Biochemist: Which surface does this minibinder cover? The target is an MBL fold metallo-hydrolase from Archaeoglobaceae.

Target: MEVIKGVRVIEGLNRGKFPYCNVVKVGEVVIDAGAGIEVMRKLRDKKLILSHLHPDHSSGAWLFKEILAPEEGKVTLDSLARRFVTPELIETWKRFISTATGLREFECERYEEGVIIEEPEIAAISVKGHTIDHHVFLIEQKVLFGGDVDLTSFGPFYGNPEADPYLFEKEINKLLDLDFEVFVSAHSKPVFGKEEAVSKIMEFKNKIKEREDKILALLEEPRSIDKIVELSPIYGRKPYAKEILDFFEKIMVEKHIKKLEKEGKIREEDGKYVKA

Starting binder: MKKKKLTKKEARKLFKELNERLKKLLKNAKSKEQKRKIKEIIIFMQWVEYFPSNGDKVPADEFEKEILKLLAEVDPELYEEFKDKLRIFFRTIR

The predicted pose of the binder on its target:
Amino acid sequence: MEVIKGVRVIEGLNRGKFPYCNVVKVGEVVIDAGAGIEVMRKLRDKKLILSHLHPDHSSGAWLFKEILAPEEGKVTLDSLARRFVTPELIETWKRFISTATGLREFECERYEEGVIIEEPEIAAISVKGHTIDHHVFLIEQKVLFGGDVDLTSFGPFYGNPEADPYLFEKEINKLLDLDFEVFVSAHSKPVFGKEEAVSKIMEFKNKIKEREDKILALLEEPRSIDKIVELSPIYGRKPYAKEILDFFEKIMVEKHIKKLEKEGKIREEDGKYVKA
Amino acid sequence: MKKKKLTKKEARKLFKELNERLKKLLKNAKSKEQKRKIKEIIIFMQWVEYFPSNGDKVPADEFEKEILKLLAEVDPELYEEFKDKLRIFFRTIR
């Protein structure tokens, strides 16, 4: 889909849902590599820019000769697992990601914030918190590729050890004042018009506070983390893959608990938390 | 070739039954390596159950291969009991 002249959004497999993503092609540049291996193979002669290293964005990177990423050097299943999953799941994560995405190791060069490609003009903007190094891209001063500011109805995902939902919330505000006409994200359809895009970005961002408020409300009574996860304030019903979603929800809940405790809004007593 | 596809209800029943059997096997597992393999089957099964949606391509061949291999390694009798239903499931989601 050509969202403006010369800027094309290629919808990933599974309609851009995990383990895939939407990618952008503009001139001889491709942004992200998670559309599916066969899709990415057709783009392999282009220069690749990665928004961040989650496997749904980086899975096809090994096909490319020139790769710009938020880090430099060798990226492997092992190095990614050590960032994105708890130690006891490293080997399982590596096998799963390799099986699901076809991700292989690759080498990359680092980019910094600012204009990283002059023609077409592509400027990188740091929007941390989804990962420690997530970036968005302003393309030709008209198209904002927001990466995993993805505008899904679920909202932000922060079920990885390094994720920081409160940093992410703060960093997303950088997007509100940027001059753009079209917002493109990794997992949703393009949004045409800045006013509508800002509204949707705010709705997405506000999910973090919404979830925090739900968790605080559950703590009118003393509860363990496991009990909070059982009540499922983030995922709600889990008709499929309950154990996997419980794992992610626990990580996300723990991040809210940490912040609420630091603010003195809750306290811990014998492995349970309660409103202070 | 008797049955080419599972319904959603049949698939959920298959996964529930296998998951319960695998959790019991995990409790009785004697080595760290056997425990790891059983946990991997449980996780892979849940993820594969989560994936079937809109008829988009799923790497069913790769998941089928890994799941059946691990199952045969951890419990050959359980493998024999479930292998044909699992093969039908993976055919369903291709």
């Amino acid at each position: 889909m050509e969202v403006i002249k010369g800027v094309r959004v290629i919808e990933g497999l599974n309609r851009g849902k995990f383990p895939y993503c939407n990618v952008v092609k503009v001139g001889e540049v491709v942004i992200d590599a998670g559309a599916g291996i066969e899709v990415m193979r057709k783009l392999r002669d282009k220069k690749l820019i990665l928004s961040h290293l989650h496997p749904d964005h980086s899975s096809g990177a090994w096909l490319f000769k020139e790769i710009l990423a938020p880090e430099e050097g060798k990226v492997t299943l092992d190095s990614l697992a050590r960032r994105f999953v708890t130690p006891e799941l490293i080997e399982t994560w590596k096998r799963f990601i390799s099986t699901a995405t076809g991700l292989r190791e690759f080498e990359c060069e680092r980019y910094e914030e600012g204009v990283i490609i002059e023609e077409p003009e592509i400027a990188a903007i740091s929007v941390k918190g989804h990962t420690i190094d997530h970036h968005v891209f302003l393309i030709e001063q008209k198209v904002l590729f927001g990466g995993d500011v993805d505008l899904t109805s679920f909202g932000p995902f922060y079920g990885n050890p390094e994720a920081d939902p409160y940093l992410f919330e703060k960093e997303i505000n950088k997007l509100l004042d940027l001059d753009f006409e079209v917002f493109v994200s990794a997992h949703s359809k393009p949004v045409f018009g800045k006013e509508e895009a800002v509204s949707k970005i705010m709705e997405f961002k506000n999910k973090i506070k919404e979830r925090e408020d739900k968790i605080l409300a559950l703590l009118e009574e003393p509860r363990s983390i496991d009990k909070i996860v059982e009540l499922s304030p983030i995922y709600g019903r889990k008709p499929y893959a309950k154990e996997i979603l419980d794992f992610f929800e626990k990580i996300m809940v723990e991040k809210h608990i940490k912040k609420l405790e630091k603010e003195g809004k809750i306290r811990e007593e014998d492995g349970k938390y309660v409103k202070a | 070739m008797k049955k080419k596809k599972l319904t959603k209800k049949e698939a959920r029943k298959l996964f529930k039954e296998l998951n319960e059997r695998l959790k019991k096997l995990l409790k009785n597992a004697k080595s760290k390596e056997q425990k790891r393999k059983i946990k991997e089957i449980i996780i892979f099964m849940q993820w594969v159950e989560y994936f079937p949606s809109n008829g988009d391509k799923v790497p069913a061949d790769e998941f089928e291969k890994e799941i059946l291999k691990l199952l045969a390694e951890v419990d050959p009798e359980l493998y024999e009991e479930f292998k044909d239903k699992l093969r039908i499931f993976f055919r369903t989601i291709r």

Structural biologist: It covers a target helix from E91 to A100, a loop around N14, and a loop and helix around Y240. All structures and outcomes here are computed predictions, not measurements.

Biochemist: The first variant combines N19->D in binder helix 1, E40->S in helix 2 and K57->Y in the following loop. N19 grazes target E243, E40 engages target T92 and R95, and K57 has no steady partner.

Structural biologist: Predicted binding is greatly improved, and this becomes the parent sequence. The binder shifts, D19 and S40 make little contact, and Y57 rests against target L13 and Y20, hydrogen-bonding through its backbone to N14. That foothold may help, though no change is isolated.

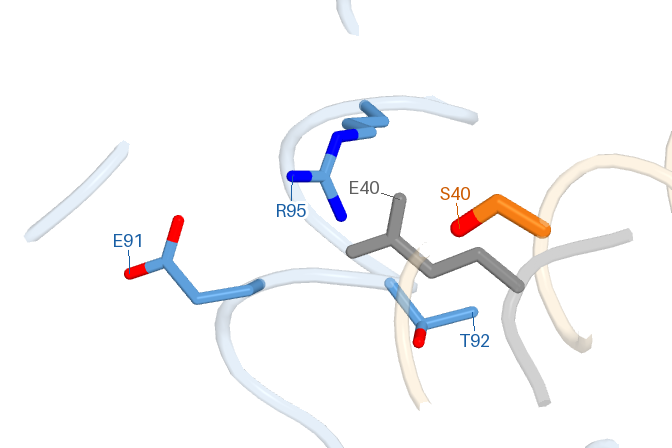
E40->S near target E91, T92 and R95, with the old side chain gray, the new orange and target residues blue. Here and below, any dashes link polar atoms that lie close in one sampled model; the text follows the consensus of the predictions, so the two can differ.

Biochemist: What about F63->Q in helix 3? F63 lies against target F96, T99 and A100.

Structural biologist: The modelled interaction gets much weaker. The binder moves, and glutamine reaches only T99. This largely nonpolar patch probably prefers a broad hydrophobic ring.

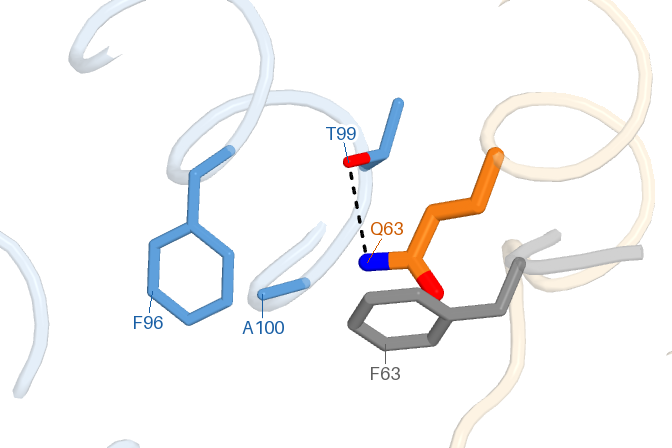
F63->Q beside target F96, T99 and A100.

Biochemist: And F63->V, at that same patch?

Structural biologist: Predicted binding is sharply reduced, with no reliable placement of the binder. Valine is hydrophobic but presumably too short.

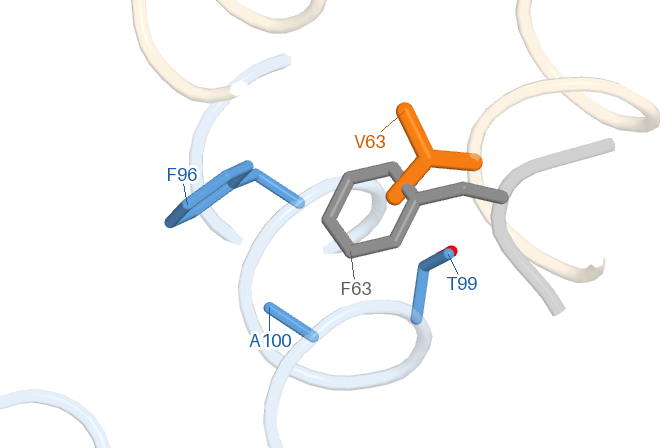
F63->V beside target F96, T99 and A100.

Biochemist: Take I42->M and I43->M in helix 2, with D56->L in the loop. I42 has no steady partner, I43 touches target A241 and I244, and D56 meets target N14 and pairs with R15 and K17.

Structural biologist: This variant is predicted to bind far more weakly. M42 stays unengaged, M43 touches target T92, F96 and I244, and L56 keeps only N14. Losing both salt bridges may contribute.

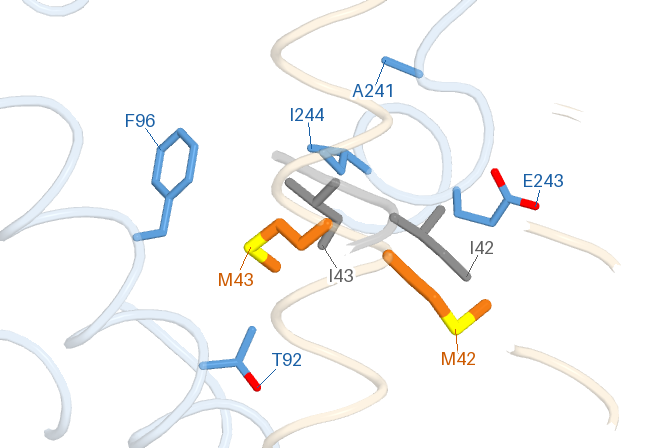
I43->M and I42->M with target T92, F96, A241 and I244.

Biochemist: How about R36->M and F44->H in helix 2, plus Y57->R? R36 touches target E91, F44 covers target R95, F96 and T99, and Y57 holds the target's N14 loop.

Structural biologist: Together they are computed to be strongly unfavorable. M36 adds target R95 and H44 gains a hydrogen bond to T99, but R57 only brushes N14. Losing the loop foothold, or putting a polar ring against F96, could be responsible.

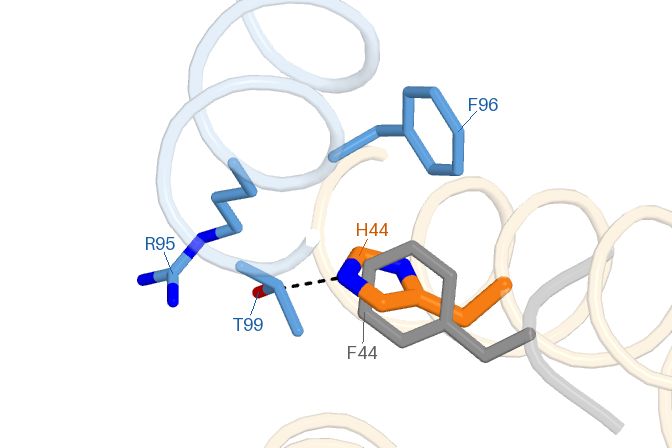
F44->H beside target R95, F96 and T99.

Biochemist: Consider E33->L and W47->Y in helix 2, with F63->V. E33 pairs with target R95, W47 touches target F18, P19, F96 and Y240, and F63 covers its nonpolar patch.

Structural biologist: They are predicted to diminish binding greatly, and no dependable arrangement emerges. F63->V does that alone, so this says little about the other two.

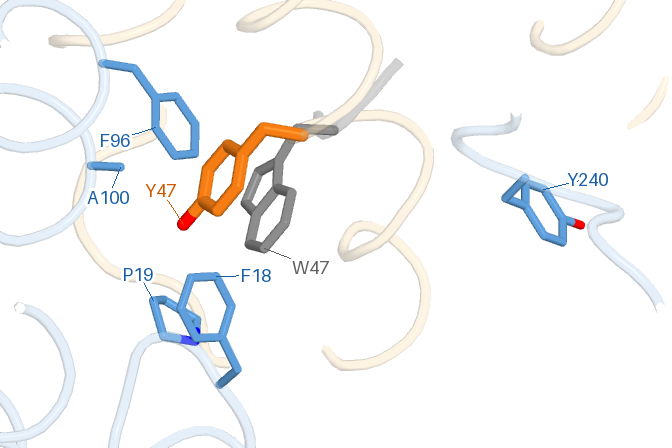
W47->Y among target F18, P19, F96 and Y240.

Biochemist: What of I43->L, W47->I and Y50->S, all in helix 2? I43 meets target A241 and I244, W47 the cluster around F96, and Y50 target P239 and Y240.

Structural biologist: The modelled interaction becomes far weaker, and the placement is too uncertain to read contacts. Removing two aromatic rings plausibly strips away too much packing surface.

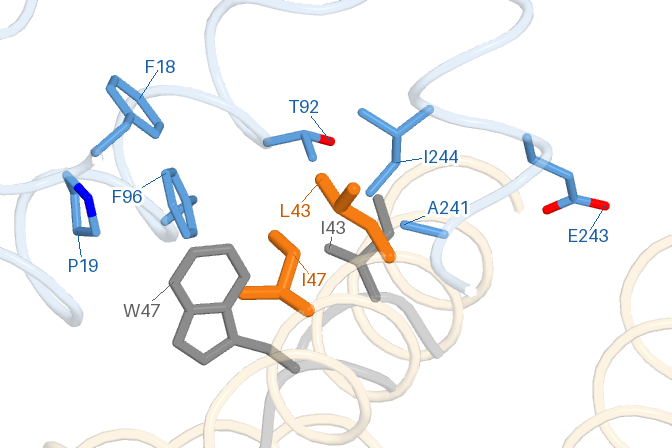
W47->I and I43->L with target F18, P19, F96, A241 and I244.

Biochemist: And R36->E alone? The arginine lies against target E91.

Structural biologist: It is predicted to boost binding and joins the parent sequence. E36 still touches E91, hydrogen-bonds to target T92 and forms a salt bridge with R95, as binder E66 now does too. An acid likely suits R95 better than another positive charge.

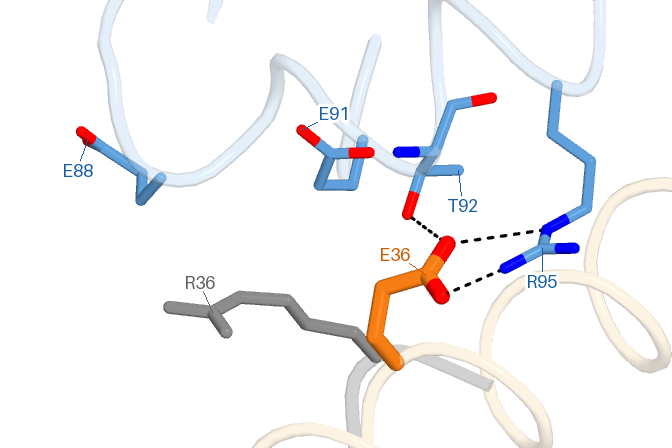
R36->E near target E88, E91, T92 and R95.

Biochemist: Suppose Y57->T comes with E66->H and L70->Y in helix 3. Y57 contacts target L13, N14 and Y20, while E66 and L70 lean on target R95.

Structural biologist: Predicted binding is greatly reduced. The binder shifts and T57 barely reaches N14. Y70 hydrogen-bonds to R95, but that probably cannot replace the loop packing and the salt bridges lost from positions 36 and 66.

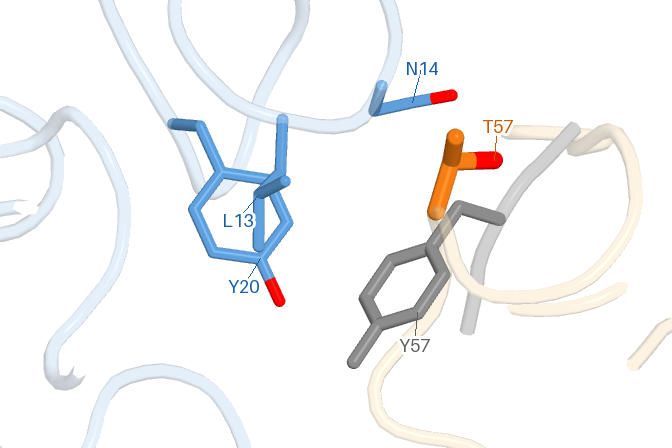
Y57->T beside target L13, N14 and Y20.

Biochemist: What about E36->D, K39->G and Y57->F? E36 engages target E91, T92 and R95, K39 in helix 2 pairs with target E243, and Y57 holds the N14 loop.

Structural biologist: This variant is predicted to bind more weakly. The shorter D36 only skims its partners, G39 loses the salt bridge, and F57 keeps just target L13. Any of these losses could matter.

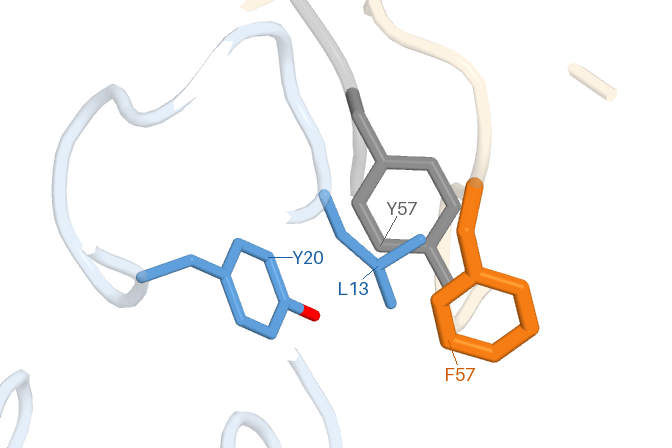
Y57->F near target L13 and Y20, with the old binder laid onto the new pose.

Biochemist: Take R12->H in helix 1, W47->Y and D56->E. R12 has no steady partner, W47 touches target P19, F96 and Y240, and D56 meets target N14, R15 and K17.

Structural biologist: The set is computed to be favorable, and all three enter the parent sequence. H12 stays unengaged, Y47 touches only F96, and E56 hydrogen-bonds to N14 while pairing with K17. Glutamate's reach may help, but the contacts don't clearly explain the gain.

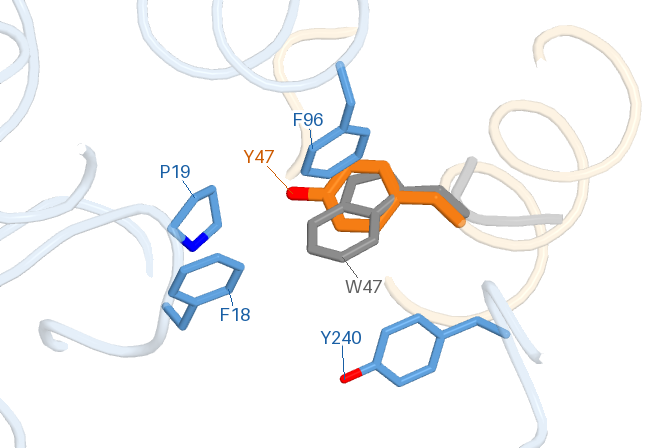
W47->Y among target F18, P19, F96 and Y240.

Biochemist: How about I43->N, Y57->F and E62->Q? I43 touches target A241 and I244, Y57 the N14 loop, and E62, in helix 3, target T99.

Structural biologist: The modelled interaction gets much weaker. In a shifted complex, N43 meets target T92, F57 has no lasting contact, and Q62 keeps T99. Losing the hydrophobic isoleucine or the tyrosine hydroxyl may be the cost.

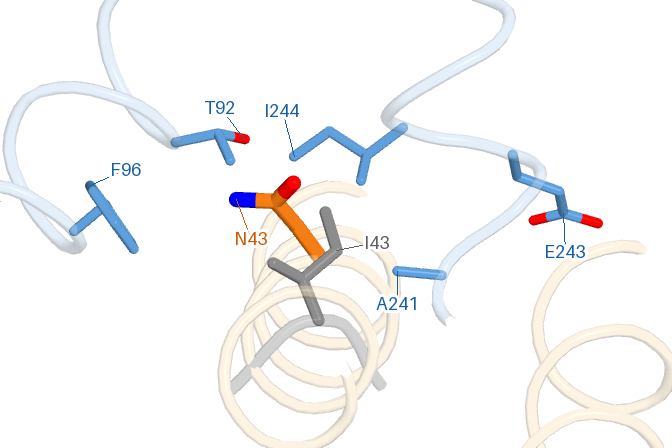
I43->N near target T92, F96, A241 and I244.

Biochemist: And F44->W, E56->Y and E66->W? F44 covers target R95 and F96, E56 engages target N14 and K17, and E66 pairs with R95.

Structural biologist: They are computed to be very unfavorable, leaving no trustworthy pose. Bulky rings might crowd the interface, and two acids facing positive charges are gone.

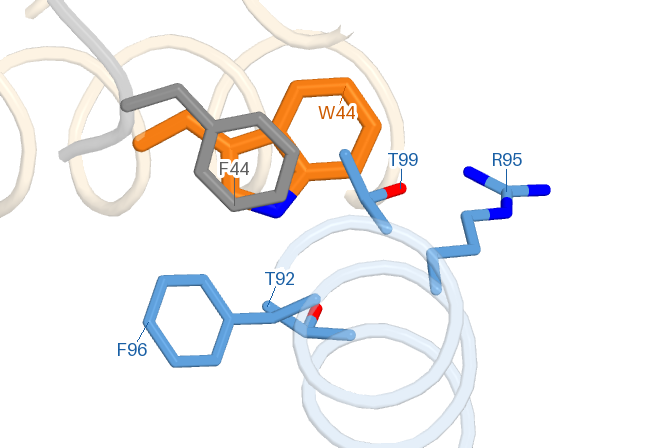
F44->W beside target T92, R95, F96 and T99.

Biochemist: Consider Q46->V, Y50->M and Y57->N. Q46 in helix 2 touches target Y240 and hydrogen-bonds to the A241 backbone, Y50 covers P239 and Y240, and Y57 holds the N14 loop.

Structural biologist: Predicted binding is markedly reduced. V46 and M50 touch only A241, and N57 grazes N14. Loosening the hold on both target loops is a likely cause.

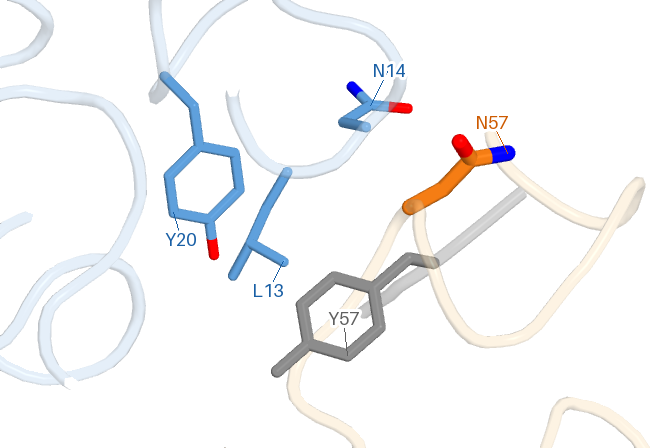
Y57->N beside target L13, N14 and Y20.

Biochemist: What of Y50->W, F51->V and Y57->H? Y50 and its neighbor F51 both touch target Y240, and Y57 meets target L13, N14 and Y20.

Structural biologist: Predicted binding is essentially unchanged, so the parent sequence stays. V51 loses contact, W50 spreads across target Y240, A241 and L245, and H57 keeps the backbone hydrogen bond to N14. The larger tryptophan may offset the lost packing.

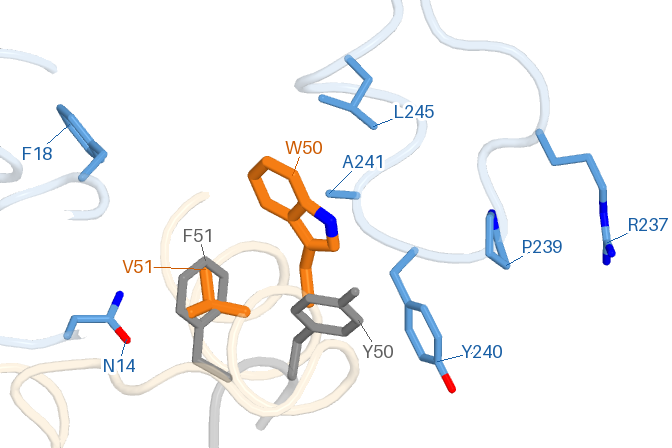
Y50->W and F51->V with target P239, Y240, A241 and L245.

Biochemist: And K39->R? The lysine forms a salt bridge with target E243.

Structural biologist: The modelled interaction stays about the same, and lysine is retained. Arginine makes the same bridge, so either positive side chain seems adequate.

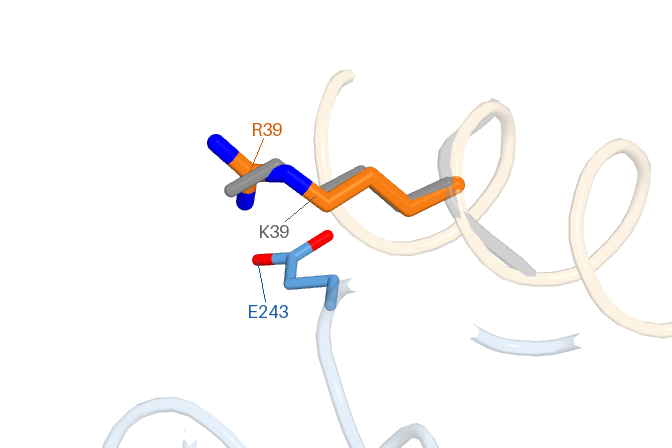
K39->R beside target E243.

Biochemist: What does F63->V do in the present parent sequence? F63 still covers target F96, T99 and A100.

Structural biologist: It is again predicted to diminish binding greatly. The binder shifts, and V63 keeps T99 and A100 but misses F96. Glutamine misses it too, suggesting that reaching this ring matters.

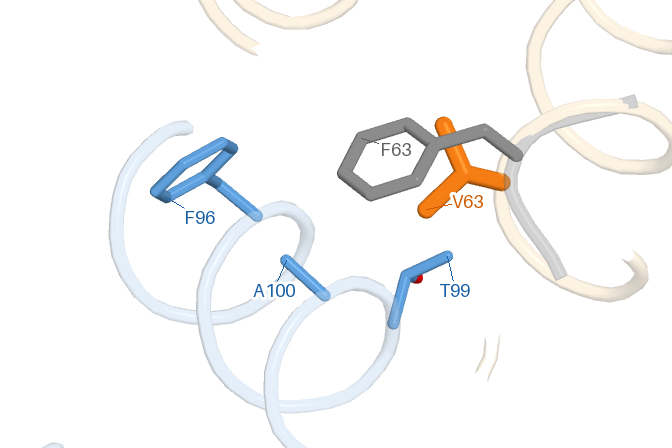
F63->V beside target F96, T99 and A100.

Biochemist: Which design comes out best overall?

Structural biologist: The one carrying R12->H, N19->D, R36->E, E40->S, W47->Y, D56->E and K57->Y. It is predicted to bind far more tightly than the start, with a confidently modelled interface.

Final binder: MKKKKLTKKEAHKLFKELDERLKKLLKNAKSKEQKEKIKSIIIFMQYVEYFPSNGEYVPADEFEKEILKLLAEVDPELYEEFKDKLRIFFRTIR

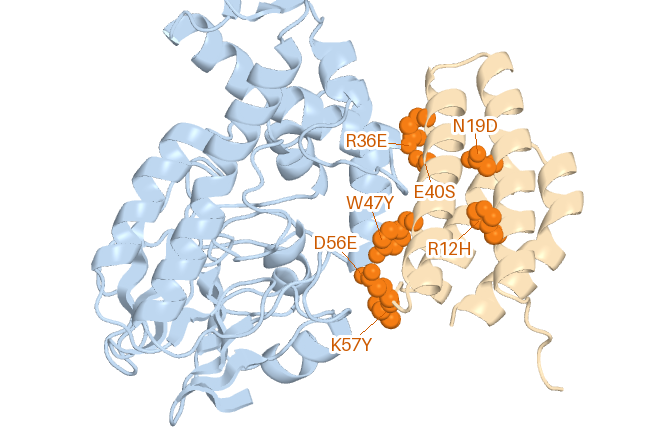
The final complex, with the target pale blue, the binder pale orange and side chains that differ from the start as orange spheres.

Biochemist: So what does this target want from a binder?

Structural biologist: The predictions most clearly favor phenylalanine at binder position 63, against target F96, T99 and A100, and glutamate at 36, facing target T92 and R95. Lysine or arginine at 39 serves target E243.

Less certainly, because these changes come in groups, they favor acids at 56 and 66 for target K17 and R95, hydrophobic packing at 43 and 44, aromatic rings at 47 and 50, and glutamine at 46 for the target's A241 backbone. Tyrosine at 57 suits the target's N14 loop, although histidine is tolerated in one combination. The predictions argue against a small or polar residue at 63, removing the acids that face positive charges, and giving up the hold on either target loop.